# Shaping a nanobody against a MobA-like NTP transferase domain

The target was a MobA-like NTP transferase domain-containing protein from Spirochaetota.

Target sequence: MMIQTVLLAAGSSSRMGEVKPLLPYQGESLVIHALKAALQASFRVVVVTGFYAERIEEVLKPYRETYAGHLSIIRNPHPEAGQFSSTLCGVRALDPDQTFAITMADLPLVTAGHYTRLVQALAGYEAVRPFCNQVPGHPVLCAAALRPIVLGLPDTATMRELLAGRKVCNLEDDDPAWTTDIDTPEAYQRLIRFSQSTDRPSHPC

Starting nanobody: QLQLVESGGGLVQAGGSMRLSCAASRNIVNLEMGWHRQAPGKQRELVAKIRGSMTYYADSVKGRFTISRDNTKNTVYLQMNSLKVEDTAVYYCAAIDFGEHKTYWGQGTQVTVSS

A model of the two together, with the target as the first chain:
């Protein structure tokens, strides 16, 4: 099943002191790793930019031609309202009546295979949320019927509030990719050390 | 390393039908195939695409156009019904190989819809 994906790249990166989606990993920016996985898994990808929109959009520019007809880039005019304001911007841009994922630009270890696992788990549920060691992760997969529910929530809402009372599959898994968001300098250094070591995965969940 | 050759274009009256074909030089089973078009003075736009059994159509063609594929012939088709003058464009076949992160384009075929 082909899906649509909202890729959130609108954050301020205040805890990093750097533009987090633009940090290098294996020769490419973090946002590019997340984008490639989303494009492979999705019929259409909507990237939402915000605080660093111009810089992120410049990095995405070569990919717009390569993935013509698959990649849309939109700006959240008010990223200071919080992450859910960017979620609203992205979900508003989706085609209605289609399954969609919500993910973040700072999850470089998520692959198209992770999306496939979410899609396989969706049947009979309104959403699938991955968990690693009881920590909630991304991407979050939503049935099409959730789109109007998302759009009815305020800018200050949370993913927890969206999913509350819904029939959600909690996909428990020990793969750290679901929860390895690069939001501190220490997390980034762990990512770099992991990629330079042997094939044995670390368990930072 | 992948060549795409479109055929089937030409002149047709409004309300008519036409079928475009795109022959690929190798296996298309794991590729996303699509049709784009570019009208004079306009940007190229996605018309339809297919990956596996899943299809997409631009709103302007939904219900009138049908994309299909024959994997044994390495060919993708665009059946165009109820054609309008606004459908006049050069139609391009595209293939996306997500493993290579590469899009391949055909040379294009002209479709002209007369009133």
């Amino acid at each position: 099943m082909m899906i649509q994906t909202v890729l959130l790249a609108a954050g301020s990166s205040s805890r990093m002191g750097e533009v987090k989606p633009l940090l290098p990993y294996q020769g490419e920016s973090l946002v590019i790793h997340a984008l490639k996985a989303a494009l492979q898994a999705s019929f259409r990808v909507v990237v939402v930019t915000g605080f660093y929109a111009e810089r992120i959009e410049e990095v995405l520019k070569p990919y717009r031609e390569t993935y013509a007809g698959h990649l849309s880039i939109i700006r959240n005019p008010h990223p200071e309202a919080g992450q859910f304001s960017s979620t609203l911007c992205g979900v508003r841009a989706l085609d209605p009546d289609q399954t969609f994922a919500i993910t973040m630009a700072d999850l470089p270890l998520v692959t198209a295979g992770h999306y496939t696992r979410l899609v396989q788990a969706l049947a009979g549920y309104e959403a699938v949320r991955p968990f690693c060691n009881q920590v909630p992760g991304h991407p979050v997969l939503c049935a099409a019927a959730l789109r109007p529910i998302v759009l009815g929530l305020p800018d200050t809402a949370t993913m927890r509030e969206l999913l509350a009372g819904r029939k959600v599959c909690n996909l428990e898994d020990d793969d750290p990719a679901w929860t390895t968001d690069i939001d501190t300098p220490e997390a980034y250094q762990r990512l770099i050390r992991f990629s330079q070591s042997t094939d044995r995965p670390s368990h930072p969940c | 390393q992948l060549q795409l050759v479109e055929s089937g274009g030409g002149l047709v009256q409004a309300g008519g039908s036409m079928r475009l074909s795109c022959a690929a030089s190798r296996n298309i089973v794991n590729l996303e195939m699509g049709w784009h078009r570019q009208a004079p003075g306009k940007q190229r736009e996605l018309v339809a695409k297919i990956r596996g059994s899943m299809t997409y159509y631009a709103d302007s063609v939904k219900g009138r156009f049908t994309i299909s594929r024959d994997n044994t012939k390495n060919t993708v088709y665009l059946q165009m019904n109820s054609l309008k003058v606004e459908d006049t464009a050069v139609y391009y076949c595209a293939a996306i190989d997500f493993g290579e992160h590469k899009t391949y384009w055909g040379q294009g075929t002209q479709v002209t819809v007369s009133s």

Every structure and every effect on binding described here was computed, not measured.

## The CDRs around target Phe43 and His70

The first trial paired R51N in CDR2 with I96L in CDR3 (numbering is sequential along each chain). As a result, predicted affinity decreased. The binder's Arg51 had rested on target Met2 and hydrogen-bonded to the backbone of target Leu39, Gln40 and Ser42, while its Ile96 only grazed target His70. The variant could not be placed reliably, and the effects of the two mutations could not be separated. Neither was kept.

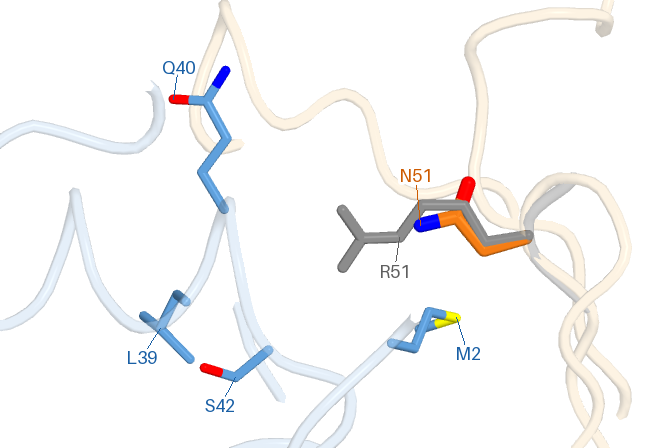
R51N overlaid on the earlier pose near target Met2, Leu39, Gln40 and Ser42, with the old side chain gray, the new one orange and target residues blue. Throughout, dashed lines are the polar contacts of just the one model drawn; the text goes by what most predictions agree on, which may be fewer bonds.

E32L, in CDR1, greatly improved predicted binding. The binder's Glu32 had both packed against and hydrogen-bonded to target His70, and leucine kept just the packing. Burying a carboxylate costs favorable interactions with water, and the hydrogen bond probably did not repay that cost. Leucine could cover the ring without the penalty. This variant became the running best.

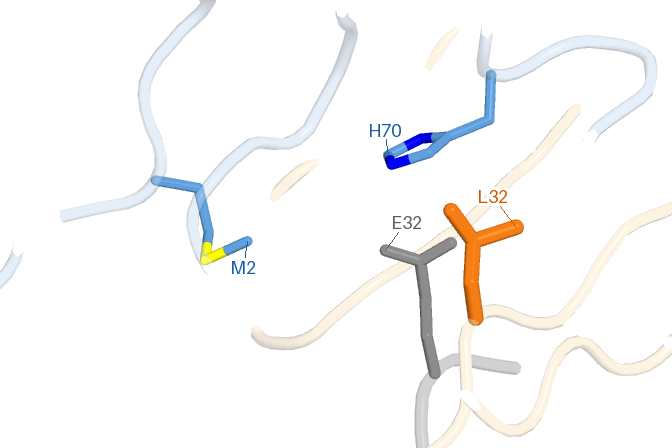
E32L beside target Met2 and His70.

In this binder, K49V in CDR2 together with F98T in CDR3 reduced predicted binding. The binder's Lys49 had lain against target Phe43 and hydrogen-bonded to the backbone of Phe43 and Gly69; valine, which has no side-chain donor, touched target Met2 instead. Of the target residues that Phe98 had covered, threonine kept Gln40 and Tyr67 but lost Leu39 and His70. The pose also shifted, taking the binder's Leu32 off His70. Either mutation could have been responsible, and both were dropped.

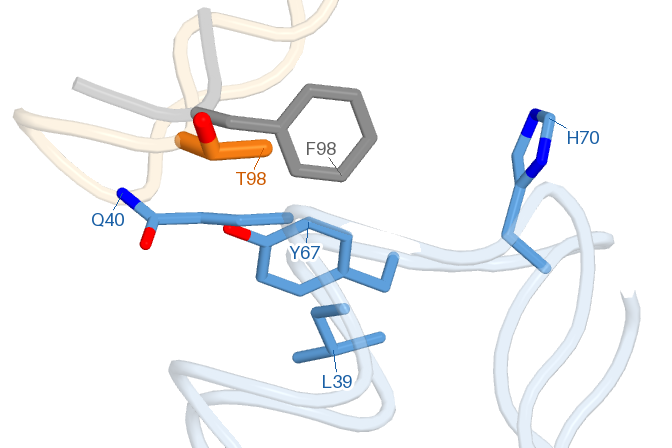
F98T among target Leu39, Gln40, Tyr67 and His70.

## CDR3 and CDR2 along the target helices

With H101F in CDR3, computed affinity fell. The binder's His101 had packed against target Lys36 and hydrogen-bonded to Tyr67. Phenylalanine spread over target Lys36, Leu39, Gln40 and Tyr67, but could bond to Tyr67 only through its backbone, and the binder's Arg51 lost touch with target Phe43. Broader packing apparently did not make up for the polar ring, and His101 stayed.

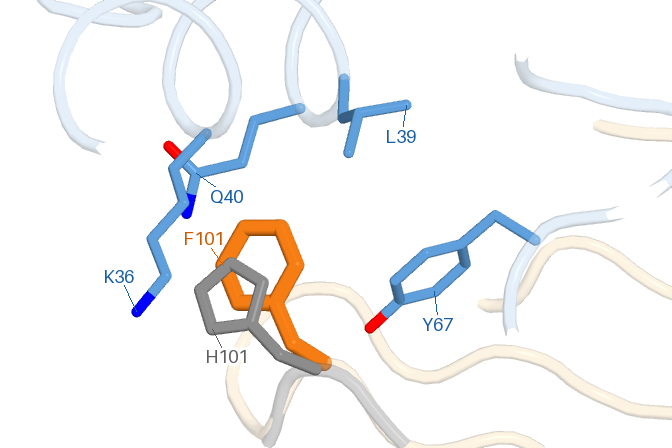
H101F with target Lys36, Leu39, Gln40 and Tyr67.

R51F, in CDR2, sharply weakened modelled binding and was set aside. Phenylalanine preserved the arginine's packing against target Met2 and Phe43 but lost its hydrogen bonds to the backbone of Leu39, Gln40 and Ser42. A plausible reading is that a wholly nonpolar ring was a poor neighbor for the backbone groups at the end of this target helix.

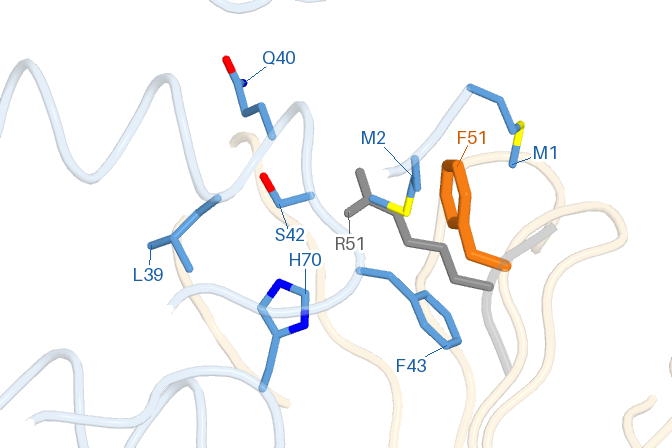
R51F with target Met1, Met2, Leu39, Gln40, Ser42, Phe43 and His70.

Back in CDR3 of the same binder, H101V greatly reduced predicted binding. The variant had no dependable pose, so its contacts could not be read. A short, branched valine would presumably struggle to reach target Lys36, and its side chain could not replace the hydrogen bond to target Tyr67. The running best was unchanged.

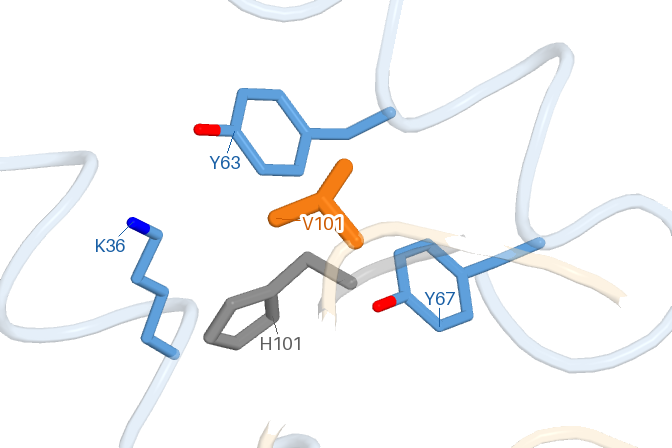
H101V near target Lys36, Tyr63 and Tyr67.

As a result of F98I, also in CDR3, expected affinity decreased. Isoleucine still touched target Leu39 and Gln40 but no longer bridged across to Tyr67 and His70 as the aromatic ring had. Phe98 was retained, although this trial alone could not say whether the lost contacts mattered or a β-branched residue sat awkwardly in the loop.

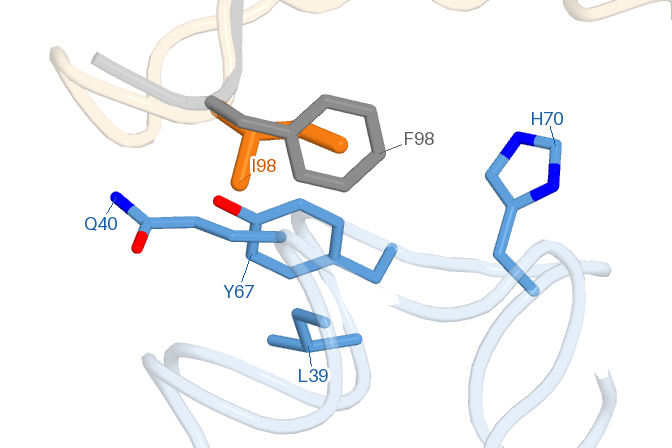
F98I with target Leu39, Gln40, Tyr67 and His70.

Combining M54W in CDR2 with F98V in CDR3 severely weakened predicted binding. Tryptophan kept the methionine's contact with target Phe43 but lost Met2, while valine held target Leu39, Gln40 and Tyr67 but lost His70. The nanobody shifted, and its Lys49 left target Phe43 and picked up a bond to the backbone of target Ala68. The bulky indole may have forced that move, but neither mutation was tested alone, and neither was kept.

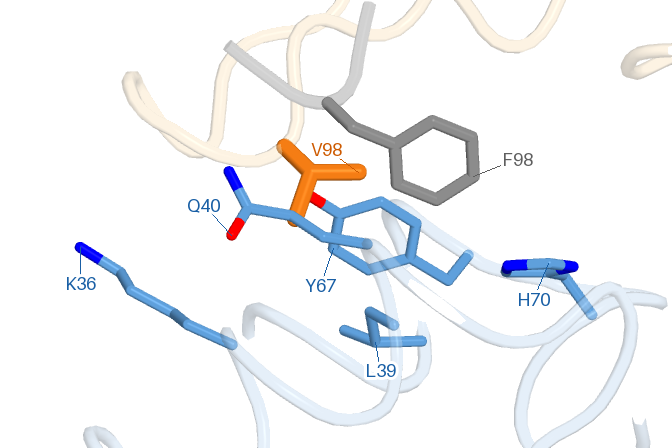
F98V with target Lys36, Leu39, Gln40, Tyr67 and His70.

## The rim at target Met1 and Thr66

In this binder, G52E in CDR2 with T103S in CDR3 boosted predicted binding. Gly52 had made no lasting contact, whereas glutamate reached target Met1. Serine preserved the threonine's hydrogen bond to the backbone of target Thr66 and also packed against that residue, perhaps because losing a methyl group let it settle closer. The gain could have come from either site, and both mutations joined E32L in the running best.

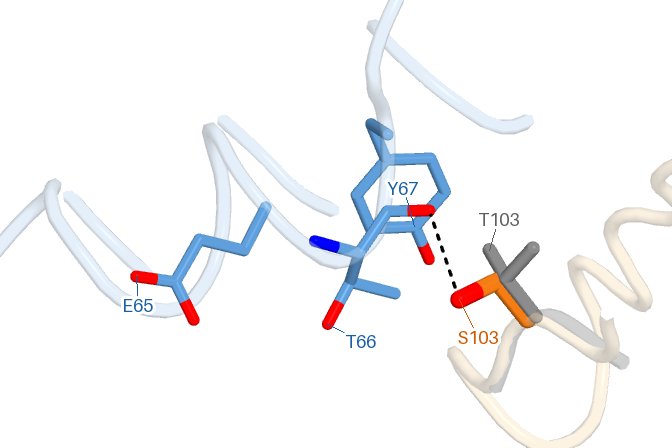
T103S beside target Glu65, Thr66 and Tyr67.

## CDR3 between target Gln40 and Tyr67

With F98P, predicted affinity held about level, and the running best stayed as it was. Proline touched only target Gln40, giving up Leu39, Tyr67 and His70, while the binder's His101 gained a contact with target Tyr63. The phenylalanine's broad packing was therefore dispensable, and its loss alone was unlikely to explain the isoleucine result. Proline may have compensated by restraining the loop in a useful shape.

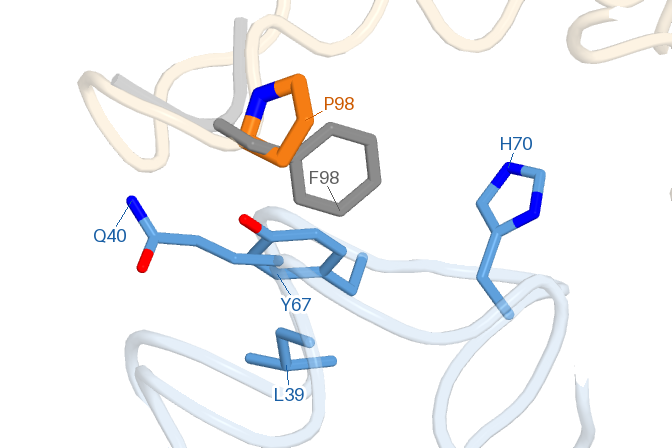
F98P with target Leu39, Gln40, Tyr67 and His70.

F98P together with G99Q improved modelled binding, and both were carried forward. Proline again sat against target Gln40, and the binder's His101 again reached target Tyr63. Since proline alone had been neutral, the comparison pointed to G99Q, at least next to Pro98. Yet glutamine merely brushed target Gln40, where glycine had made no stable contact, so the contacts explained little. Replacing a flexible glycine may have steadied CDR3 further.

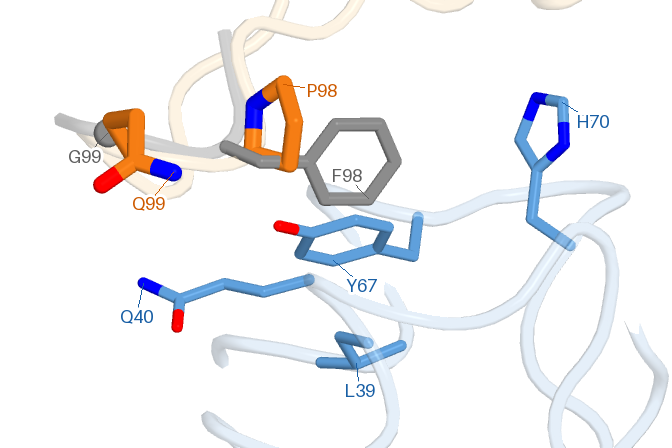
F98P and G99Q with target Leu39, Gln40, Tyr67 and His70.

In the new running best, I96T reduced predicted binding. By now the binder's Ile96 lay against target Tyr67 and His70. Threonine kept Tyr67 and added a hydrogen bond to the backbone of target Thr66, but let go of His70; the binder's Leu32 also picked up Tyr67. As at position 32, nonpolar cover of these rings seemed worth more than a hydrogen bond, and isoleucine stayed.

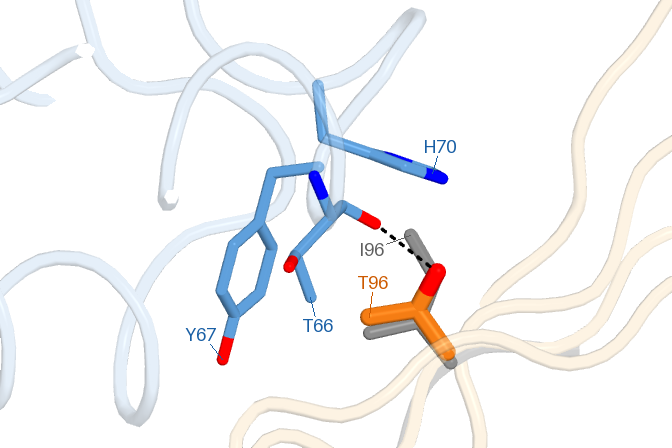
I96T beside target Thr66, Tyr67 and His70.

As a result of H101Q, computed affinity dropped steeply. The binder's His101 had been nestled against target Lys36, Tyr63 and Tyr67. Glutamine kept both the hydrogen bond and the packing with Tyr67, but lost Lys36 and Tyr63. The bond alone thus appeared insufficient without a flat, rigid ring to fill the site, and the mutation was discarded.

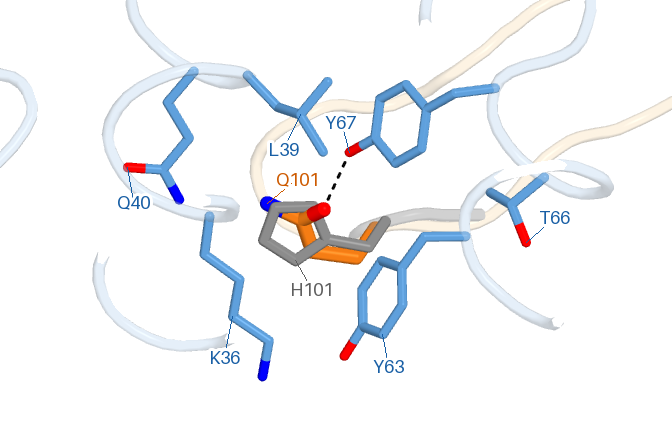
H101Q with target Lys36, Leu39, Gln40, Tyr63, Thr66 and Tyr67.

## The CDR2 and CDR3 sides of the site

K49M with E52V, both in CDR2, greatly weakened predicted binding and was not kept. Methionine packed against target Met2, Phe43 and His70, but lacked the amino group through which lysine had bonded to His70 and the backbone of Phe43 and Gly69. Valine lost the glutamate's contact, by then with target Met2. The pose moved, pulling the binder's Leu32 off target His70 and bringing its Asp59 near the like charge of target Asp97. Losing the lysine's bonds was a likely contributor, though the pairing left that unproven.

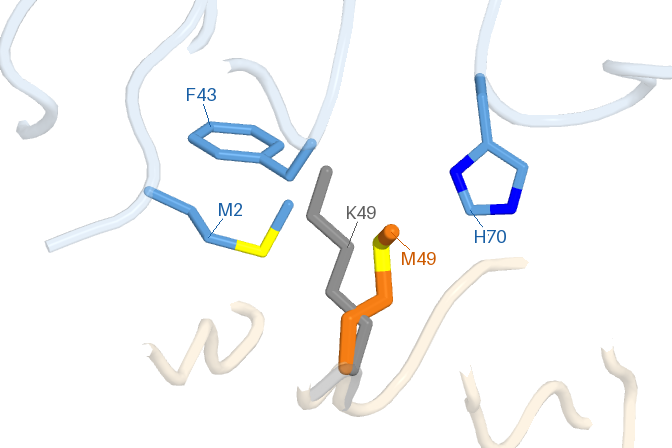
K49M near target Met2, Phe43 and His70, with the old binder overlaid on the new pose.

In this binder's CDR3, H101Y strongly reduced expected binding. No trustworthy pose emerged to show what became of the histidine's contacts with target Lys36, Tyr63 and Tyr67. Tyrosine offers both a ring and a hydrogen-bonding group, but it is larger and holds that group farther out, which may not have suited the site. His101 again stayed.

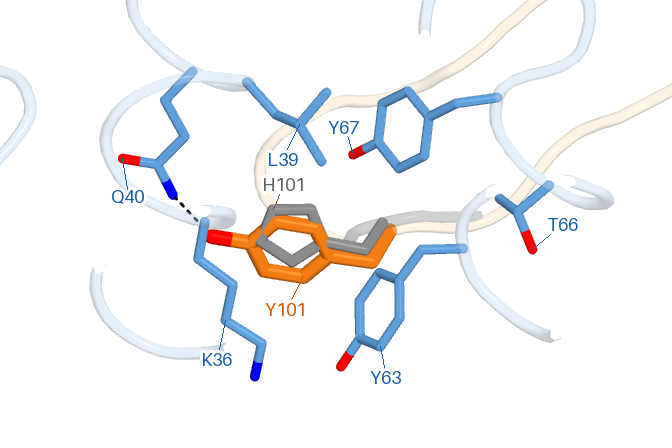
H101Y with target Lys36, Leu39, Gln40, Tyr63, Thr66 and Tyr67.

With I96L and P98V together in CDR3, predicted affinity was about unchanged. Leucine kept the isoleucine's contacts with target Tyr67 and His70 and added Thr66, while valine touched target Gln40 as proline had. The binder's Arg51 lost its bond to the backbone of target Leu39. Both substitutions may have been tolerated, or their effects may have cancelled; neither was adopted.

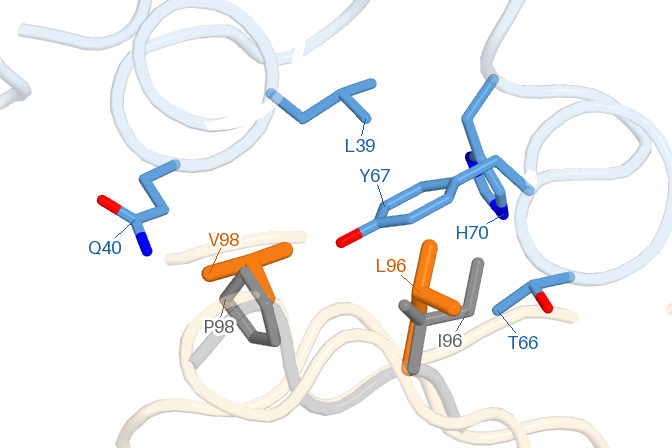
I96L and P98V with target Leu39, Gln40, Thr66, Tyr67 and His70.

R51H, in CDR2, improved predicted binding and entered the running best. Histidine stayed against target Met2 and Phe43 but gave up the arginine's bonds to the backbone of Leu39, Gln40 and Ser42. The binder's Leu32 gained target Met2 as its Glu52 lost it, and its Met54 left target Gln98. Phenylalanine had shed the same bonds in an earlier background and fared far worse, so direct contacts did not explain the difference. Perhaps a smaller, polar ring could pack here while leaving the target backbone accessible to water.

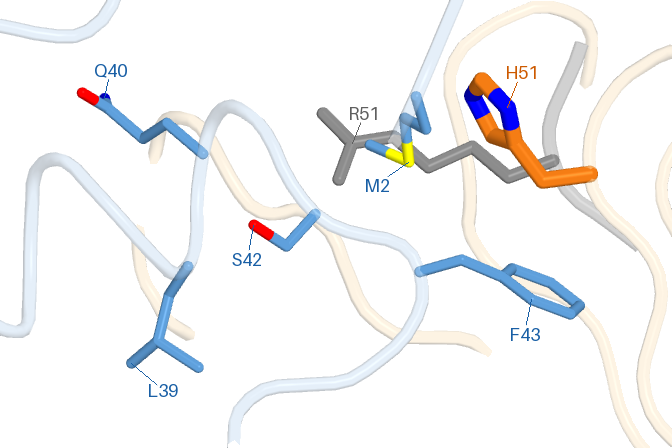
R51H with target Met2, Leu39, Gln40, Ser42 and Phe43.

In this binder, K49S in CDR2 with I96L in CDR3 greatly reduced modelled binding, and the pair was dropped. Serine only skimmed target His70, losing the lysine's hydrogen bonds and its packing against target Phe43. The binder's His51 also left Phe43 and its Leu32 left target Met2, and new contacts, including a bond from its Tyr56 to target Arg44, did not compensate. Leu96 touched target Thr66, Tyr67 and His70 just as in the neutral pairing with P98V, which made K49S the likelier cause.

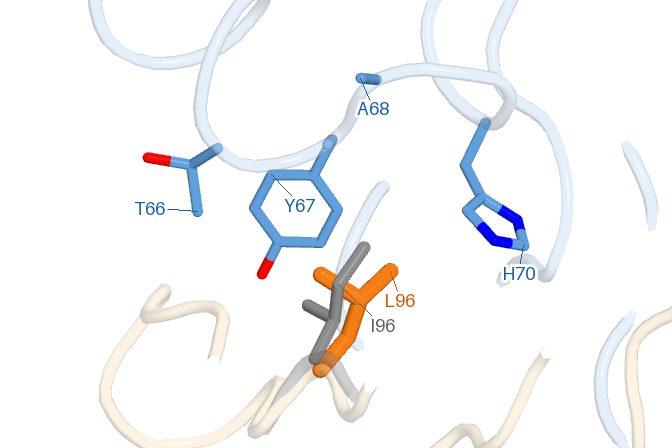
I96L beside target Thr66, Tyr67, Ala68 and His70.

## The whole interface

The best design overall carried E32L, R51H, G52E, F98P, G99Q and T103S. It was predicted to bind far better than the starting nanobody, with a confidently modelled interface.

Final sequence: QLQLVESGGGLVQAGGSMRLSCAASRNIVNLLMGWHRQAPGKQRELVAKIHESMTYYADSVKGRFTISRDNTKNTVYLQMNSLKVEDTAVYYCAAIDPQEHKSYWGQGTQVTVSS

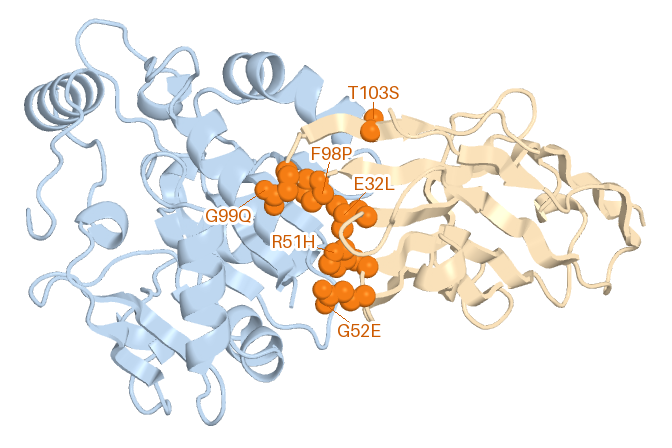
The final complex, with the target pale blue, the binder pale orange and side chains that differ from the start shown as orange spheres.

The predictions favored a binder with two polar anchors. One was His101, whose compact ring packed among target Lys36, Gln40, Tyr63 and Tyr67 while hydrogen-bonding to Tyr67; every replacement tried fared worse. The other appeared to be Lys49, long enough to bond to target His70 and the backbone of Phe43 and Gly69, although it was only ever changed alongside another residue.

Between the anchors, the models preferred aliphatic side chains at binder positions 32 and 96 against target His70, and histidine at 51 against target Met2 and Phe43. In CDR3 they favored Pro98 with Gln99, possibly for loop shape, and at the rim, Glu52 with Ser103. They disfavored glutamate at 32, threonine at 96, phenylalanine at 51, isoleucine in place of Phe98, the pairing of Trp54 with Val98, and every combination that removed Lys49. Extra contacts or hydrogen bonds were not, by themselves, a reliable guide to better predicted binding.